Nanobody variants against a bacterial glycine cleavage system H protein

The surface that this nanobody covers on the bacterial glycine cleavage system H protein is built mostly from strands and their connecting loops, with a contribution from a short helical stretch. It mixes acidic side chains, nonpolar patches and exposed backbone.

Target sequence: MKFTEEHEWLREEDGEMVVGITIHAAEQLGDVVFVELPEEGTVVSKDDEVVVIESVKAASDILAPVDGEITEVNSALADNPSLVNEDPQGDAWFFKMKISDPSQLDEFMDEAGYQKFIG

Starting nanobody (VHH) sequence: EVQLVESGGGVVQPGGSLRLSCAASGFTIRTYPLYWYRQAAGIERELIARIDDRGKTWYVDSVKGRFTISRDNSENTMYLQMNSLRAEDTGLYYCAANDRANREFLREFYWGQGTLVTVSS

Predicted starting complex, target first:
Amino acid sequence: MKFTEEHEWLREEDGEMVVGITIHAAEQLGDVVFVELPEEGTVVSKDDEVVVIESVKAASDILAPVDGEITEVNSALADNPSLVNEDPQGDAWFFKMKISDPSQLDEFMDEAGYQKFIG
Amino acid sequence: EVQLVESGGGVVQPGGSLRLSCAASGFTIRTYPLYWYRQAAGIERELIARIDDRGKTWYVDSVKGRFTISRDNSENTMYLQMNSLRAEDTGLYYCAANDRANREFLREFYWGQGTLVTVSS
């Protein structure tokens, strides 16, 4: 599992990358009330805004961690945004994507590195 | 100073209508997503309507078909038209804005002071 400085987690599943937000990010947001997911088939570049997350007090975005194409979205999050707080690194995955350039993963942290990053 | 000021709240009978306004100063709303939240006594505030900078709207199910959010960028003002009001719509209504250009991970909202809506016979 890889982690970004934008508090995203990435795991490989069946040749695609699954993306969500860390427990730390979910805790910082507080109670999530709204999620806007991208359309499947959307082509993205690294750092494009892909997901909008809004809580009772704040907003955040999930940025595309790498270049690629959105293949699947977790529509349960739009129907039940509180799942982001309940299981952020499990059931509350946001989208899956195909990656154009796997070398873009080389800069990301493992879990130990991420824990040091957040302090 | 960034400021959001709500107005238009009041006492209305069930089935009645109110129009809330949220006037912004200290920034221009043109590029900001805008929100209405409401808070009934003893309950956490809830998002009831959202309008993005392109005019795309979202509503919570309990107000769909009865409430209409709109924005007037030239007047730097957002509105909430509330029709067919019910007793459960009673609460304090807040407008909020979020600076989408802010790239910080956590973008806290700007909030208004709230305007009270009471639906009672």

Residues are numbered sequentially along each chain, not by an antibody scheme. In the starting design, the binder's CDR3 loop lies along target residues K57 to D61 and reaches target H7, A25, L29 and E49. CDR1, CDR2 and nearby framework residues meet target V33, F34, E36 and E54 to V56.

All structures and binding outcomes here come from computation, and none has been measured. Each mutant is made from the running best and compared with it, beginning with the starting design.

1. What does N98M in CDR3 do? Prediction: it impairs binding. Binder N98 only grazes target A59, and the model cannot place the methionine mutant reliably, so the contacts offer no explanation. The starting design remains the running best.

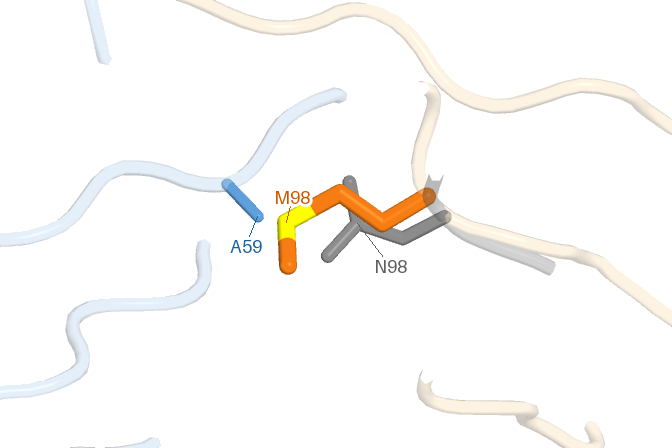
N98M beside target A59, with the old side chain gray, the new one orange and target residues blue. Dashes in these pictures mark polar contacts in a single prediction; some don't hold up in repeat predictions, and the text doesn't count them.

2. How does F105W in CDR3 fare? Prediction: binding improves. Binder F105 rests against target H7, A25, L29 and S60. Tryptophan keeps the H7 and A25 contacts and the backbone hydrogen bond to S60, while its other packing shifts to target E6 and Q28. It also adds hydrogen bonds to S60 and the backbone of E6. The larger ring, with its polar NH, plausibly suits this partly polar site. F105W is carried forward.

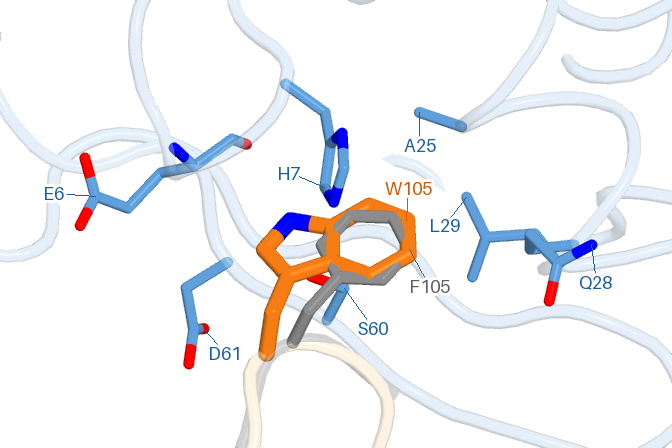
F105W among target E6, H7, A25, Q28, L29, S60 and D61.

3. What follows from R50L in CDR2? Prediction: the edit impairs binding. Binder R50 lies against target F34 and E54 and forms a salt bridge with E54. Leucine keeps only the F34 contact. Binder D52 is no longer close to the like charge of target E36, but that relief apparently does not repay the lost bridge. R50 stays.

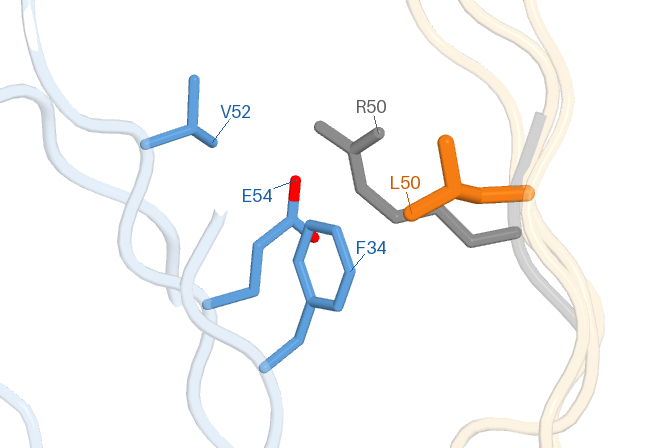
R50L with target F34, V52 and E54.

4. What about R50Y at the same position? Prediction: binding is impaired. Tyrosine offers an aromatic ring but lacks the positive charge that pairs with target E54. That is a likely cause, although the mutant's placement is too uncertain to show what the ring touches. The running best is unchanged.

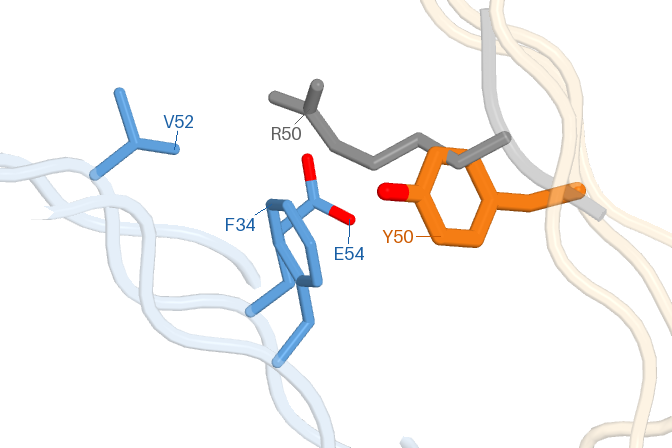
R50Y with target F34, V52 and E54.

5. How does R107I in CDR3 affect the design? Prediction: it greatly impairs binding. Binder R107 makes a backbone-to-backbone hydrogen bond with target A59 and a salt bridge with target D61. No dependable arrangement emerges for the mutant, but isoleucine cannot form that bridge, and its branching near the backbone may also disturb the loop. R107 is retained.

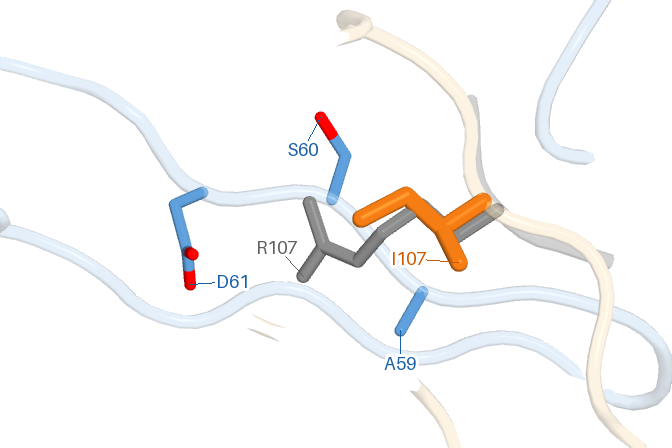
R107I next to target A59, S60 and D61.

6. What is the effect of E108L in CDR3? Prediction: this edit improves binding. Both the old and the new side chain only brush target K57 and A58, so direct contacts do not account for the gain. Removing a negative charge near a generally acidic target is one possible reason. E108L joins F105W in the running best.

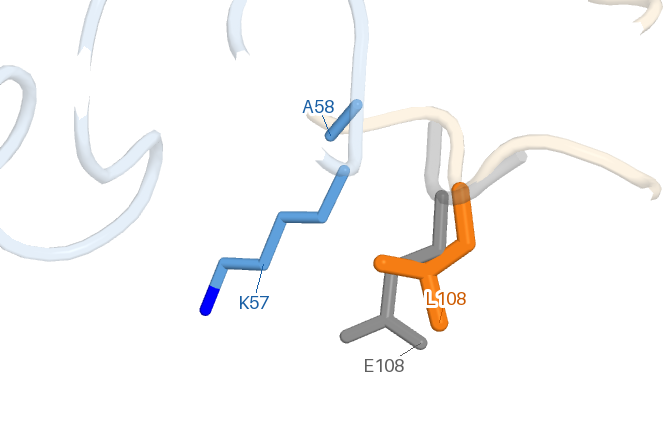
E108L near target K57 and A58.

7. What happens with F109I in CDR3? Prediction: binding is severely impaired. Binder F109 covers target K57, A58 and A59, and its backbone hydrogen-bonds to that of K57. Isoleucine preserves the bond and the packing against K57 and A58 but loses A59. Nonpolar character alone seems insufficient without the reach of the flat ring. F109 stays.

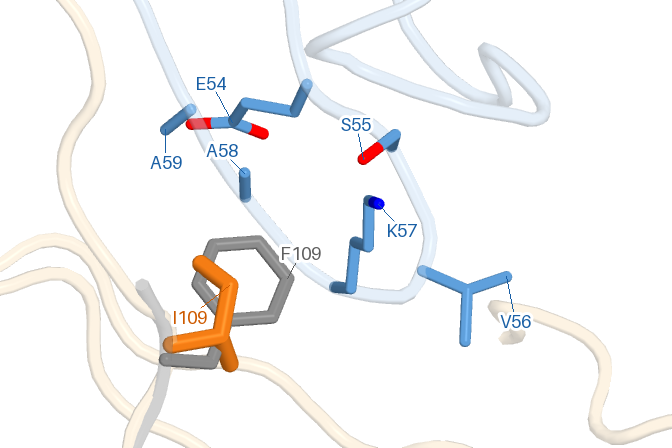
F109I along target residues E54 to A59.

8. And what does F109V do? Prediction: it too impairs binding by a wide margin. Like isoleucine, valine keeps the backbone bond and the contacts with target K57 and A58 while falling short of A59. Elsewhere, binder W111 gains contact with target V56, and binder Y37 loses its hydrogen bond to the backbone of target S55. The shared loss of A59 packing again suggests that reach matters. The edit is dropped.

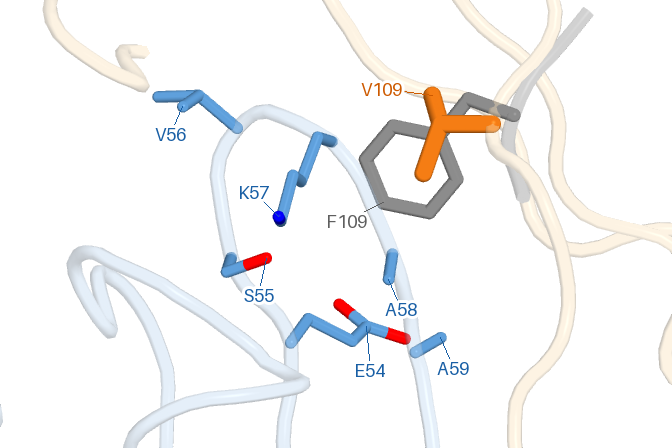
F109V along target residues E54 to A59.

9. How does the design respond to R50E in CDR2? Prediction: the edit strongly impairs binding. It puts a negative charge where arginine pairs with target E54, itself negative. Repulsion is a reasonable inference, though the model gives no trustworthy geometry for this complex. The running best keeps R50.

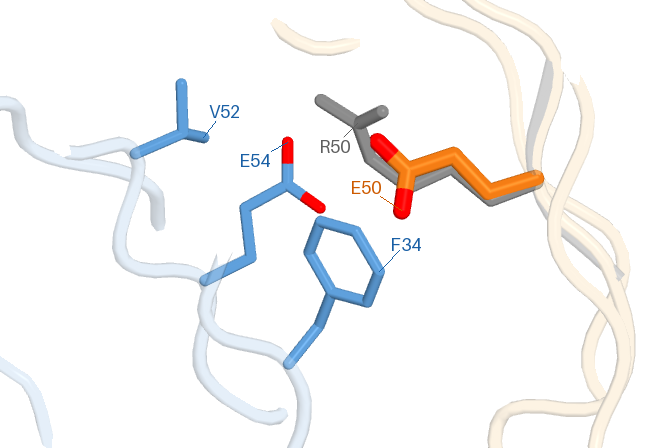
R50E laid onto the earlier design's pose, with target F34, V52 and E54.

10. Where does R50S leave the design? Prediction: binding is greatly impaired. The mutant's position on the target is uncertain, but serine has neither arginine's charge for target E54 nor its length for target F34. Leucine and tyrosine may cost less than serine or glutamate because they at least supply nonpolar bulk. R50S is set aside.

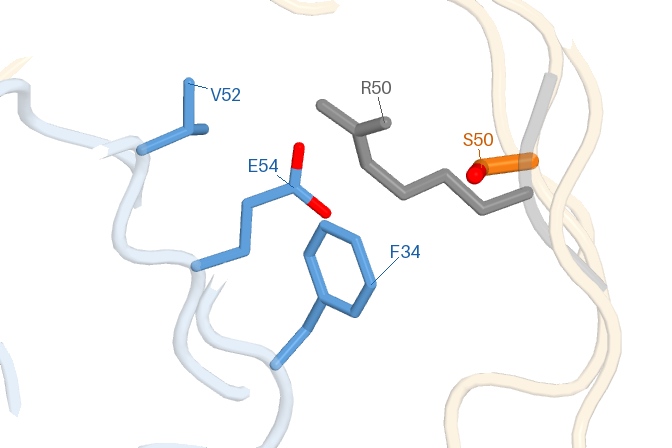
R50S with target F34, V52 and E54.

11. What comes of L106D in CDR3? Prediction: it severely impairs binding. Binder L106 nestles against Q28 and L29 of the target helix and against target A58. Aspartate's contacts cannot be assigned with confidence, but drawing a charge out of water into this largely nonpolar site is probably costly. L106 remains.

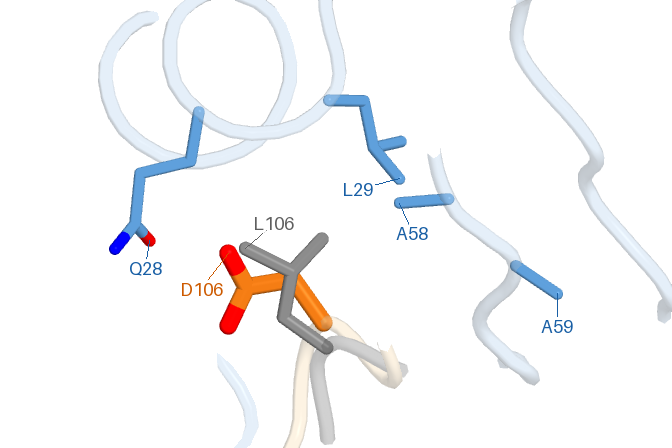
L106D among target Q28, L29, A58 and A59.

12. What does R100K in CDR3 change? Prediction: binding improves. Lysine retains the salt bridge that arginine makes with target E49, and binder L108 now settles against target K57. The slimmer charged group may let the loop sit differently, though the unchanged bridge does not itself explain the gain. R100K is carried forward with F105W + E108L.

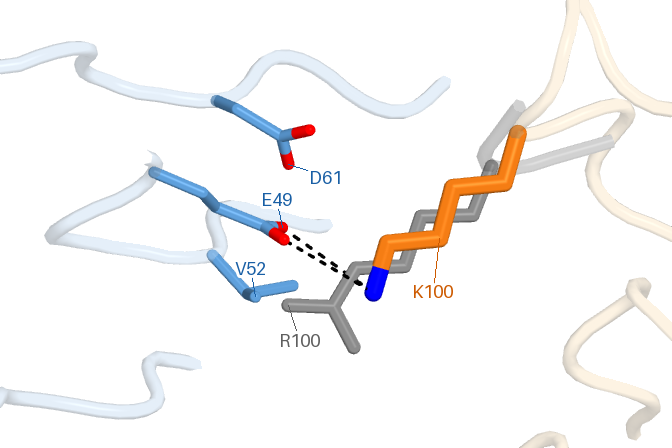
R100K near target E49, V52 and D61.

13. How does W58M in CDR2 compare? Prediction: the edit impairs binding sharply. Methionine still touches target F34, as tryptophan does. Meanwhile, binder W105 gains a hydrogen bond to target H7, and binder F109 loses contact with target V56. These shifts do not clearly explain so large an effect, but a flexible chain may be a poor substitute for a broad ring against F34. W58 is kept.

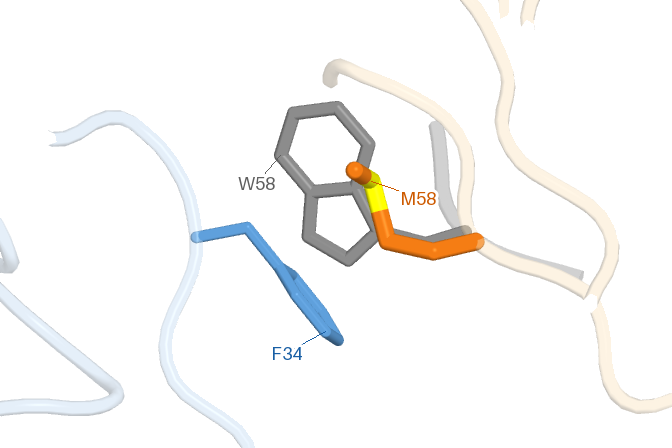
W58M beside target F34.

14. What is the result of L106N in CDR3? Prediction: binding is strongly impaired. Asparagine stays against target Q28 and L29 and hydrogen-bonds to the Q28 backbone, but gives up target A58. Binder W105 trades packing on Q28 for L29 and regains hydrogen bonds to target E6 and S60, which come and go between models. Binder L108 loses its packing against target K57. The added polar contacts apparently cannot replace leucine's nonpolar fit, and L106 stays.

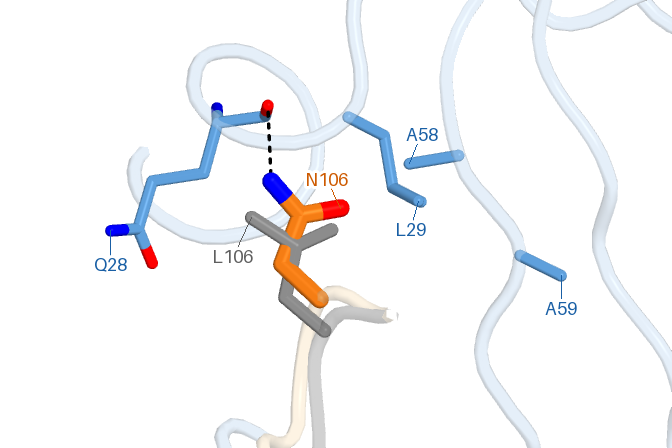
L106N among target Q28, L29, A58 and A59.

15. How does P33V in CDR1 turn out? Prediction: it improves binding. Proline and valine alike make only glancing contact with target E54. Elsewhere, binder K100 adds a salt bridge to target D61, while binder L108 eases off target K57. Any benefit therefore seems indirect, perhaps because removing proline's backbone constraint lets neighboring loops adjust. P33V enters the running best.

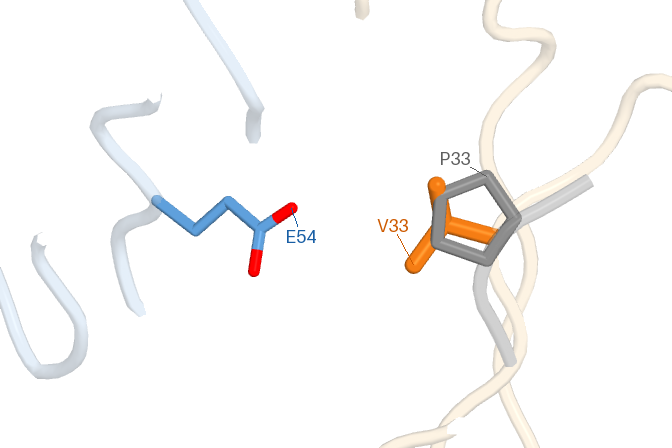
P33V beside target E54.

16. What happens with W105L in CDR3? Prediction: binding is impaired. Leucine holds on to target E6 and the backbone hydrogen bond to target S60, but loses tryptophan's packing against target H7, A25 and Q28. Binder Y37 also loses its bond to the backbone of target S55. Taken with F105W, this suggests that the site rewards a large ring. W105 remains.

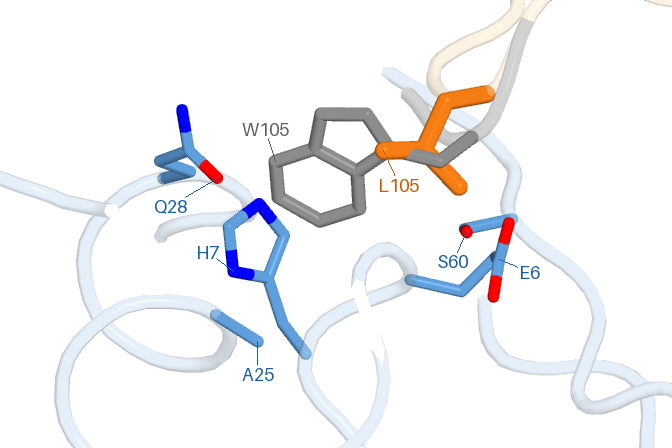
W105L among target E6, H7, A25, Q28 and S60.

17. What does N98M do in the present running best? Prediction: it again impairs binding. Binder N98 lies at the fringe of target E54 and A59. Methionine makes fuller contact with A59, but binder F109 loses its contact with target V56. The longer side chain may crowd the CDR3 loop, so that a local gain costs packing nearby. N98 is retained.

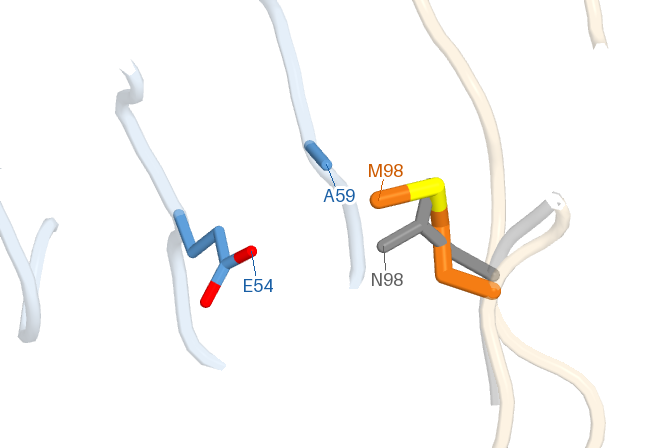
N98M near target E54 and A59.

18. How does L106F in CDR3 fare? Prediction: this edit impairs binding. Phenylalanine meets target Q28, L29 and A58, just as leucine does. However, binder W105 shifts from Q28 to L29, gaining hydrogen bonds to target S60 and the E6 backbone, and binder F109 leaves target V56. The ring may be too bulky, although its nonpolar character could explain why it costs less than aspartate or asparagine. The running best keeps L106.

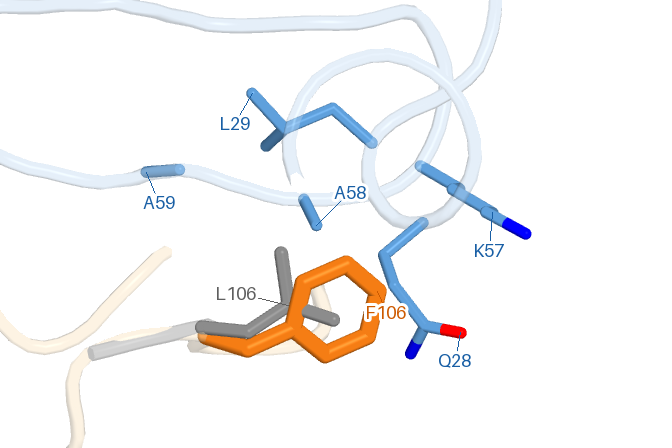
L106F among target Q28, L29, K57, A58 and A59.

19. What follows from R107H in CDR3? Prediction: binding is impaired. Histidine preserves the backbone hydrogen bond and packing with target A59, and binder L108 gains contact with target K57, but the salt bridge to target D61 disappears. Histidine is shorter than arginine and mostly uncharged at neutral pH, so this result, like R107I, points to the value of that bridge. R107 stays.

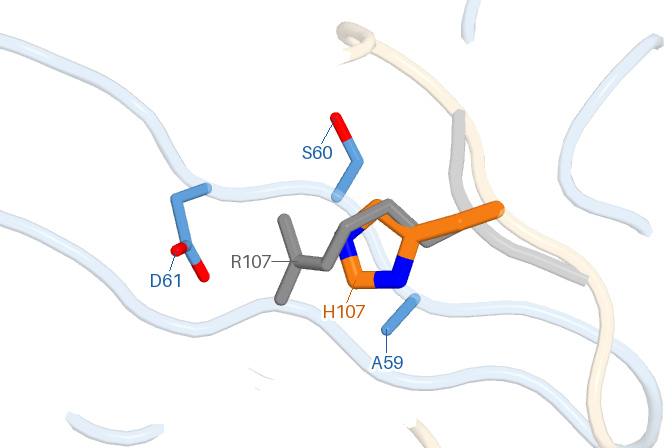
R107H next to target A59, S60 and D61.

The best design in this ranked series carries P33V + R100K + F105W + E108L. Together, these edits are predicted to improve binding greatly over the start, and the interface is modelled with confidence.

Final sequence: EVQLVESGGGVVQPGGSLRLSCAASGFTIRTYVLYWYRQAAGIERELIARIDDRGKTWYVDSVKGRFTISRDNSENTMYLQMNSLRAEDTGLYYCAANDKANREWLRLFYWGQGTLVTVSS

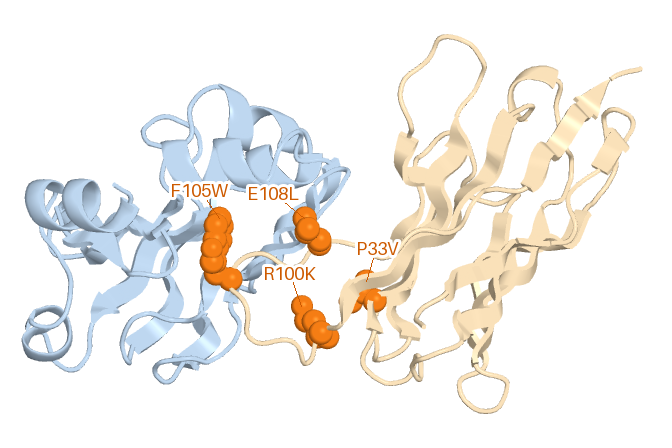
The whole final complex, with the target pale blue, the binder pale orange and the side chains that differ from the start as orange spheres.

The predictions favor a binder whose CDR3 pairs with the target backbone at K57 and A59, hydrogen-bonds to target S60 and covers the surface alongside. At binder position 105, tryptophan is preferred to phenylalanine or leucine, spanning target E6, H7, A25 and Q28. Position 106 favors leucine against target Q28, L29 and A58. Position 109 favors phenylalanine, which in the final model reaches from target V56 to A59. In CDR2, the tryptophan at position 58 is preferred against target F34.

They also favor positive charges facing the target's acids: binder R50 with target E54, binder R107 with target D61, and binder K100 with target E49 and D61. At the margins, the binder does better with valine at 33, leucine at 108 and asparagine at 98, for less certain reasons. Binder Y35, Y37, L47 and K56 also contact the target, but no mutant tests them.

The edits to avoid, on these predictions, are those that remove the positive charge at binder position 50 or 107, replace the rings at 58, 105 or 109 with nonaromatic chains, put a polar or bulkier residue at 106, or introduce methionine at 98. Across this surface, the models prefer matched charges and well-fitted nonpolar side chains, and extra hydrogen bonds do not appear to make up for a poorer fit.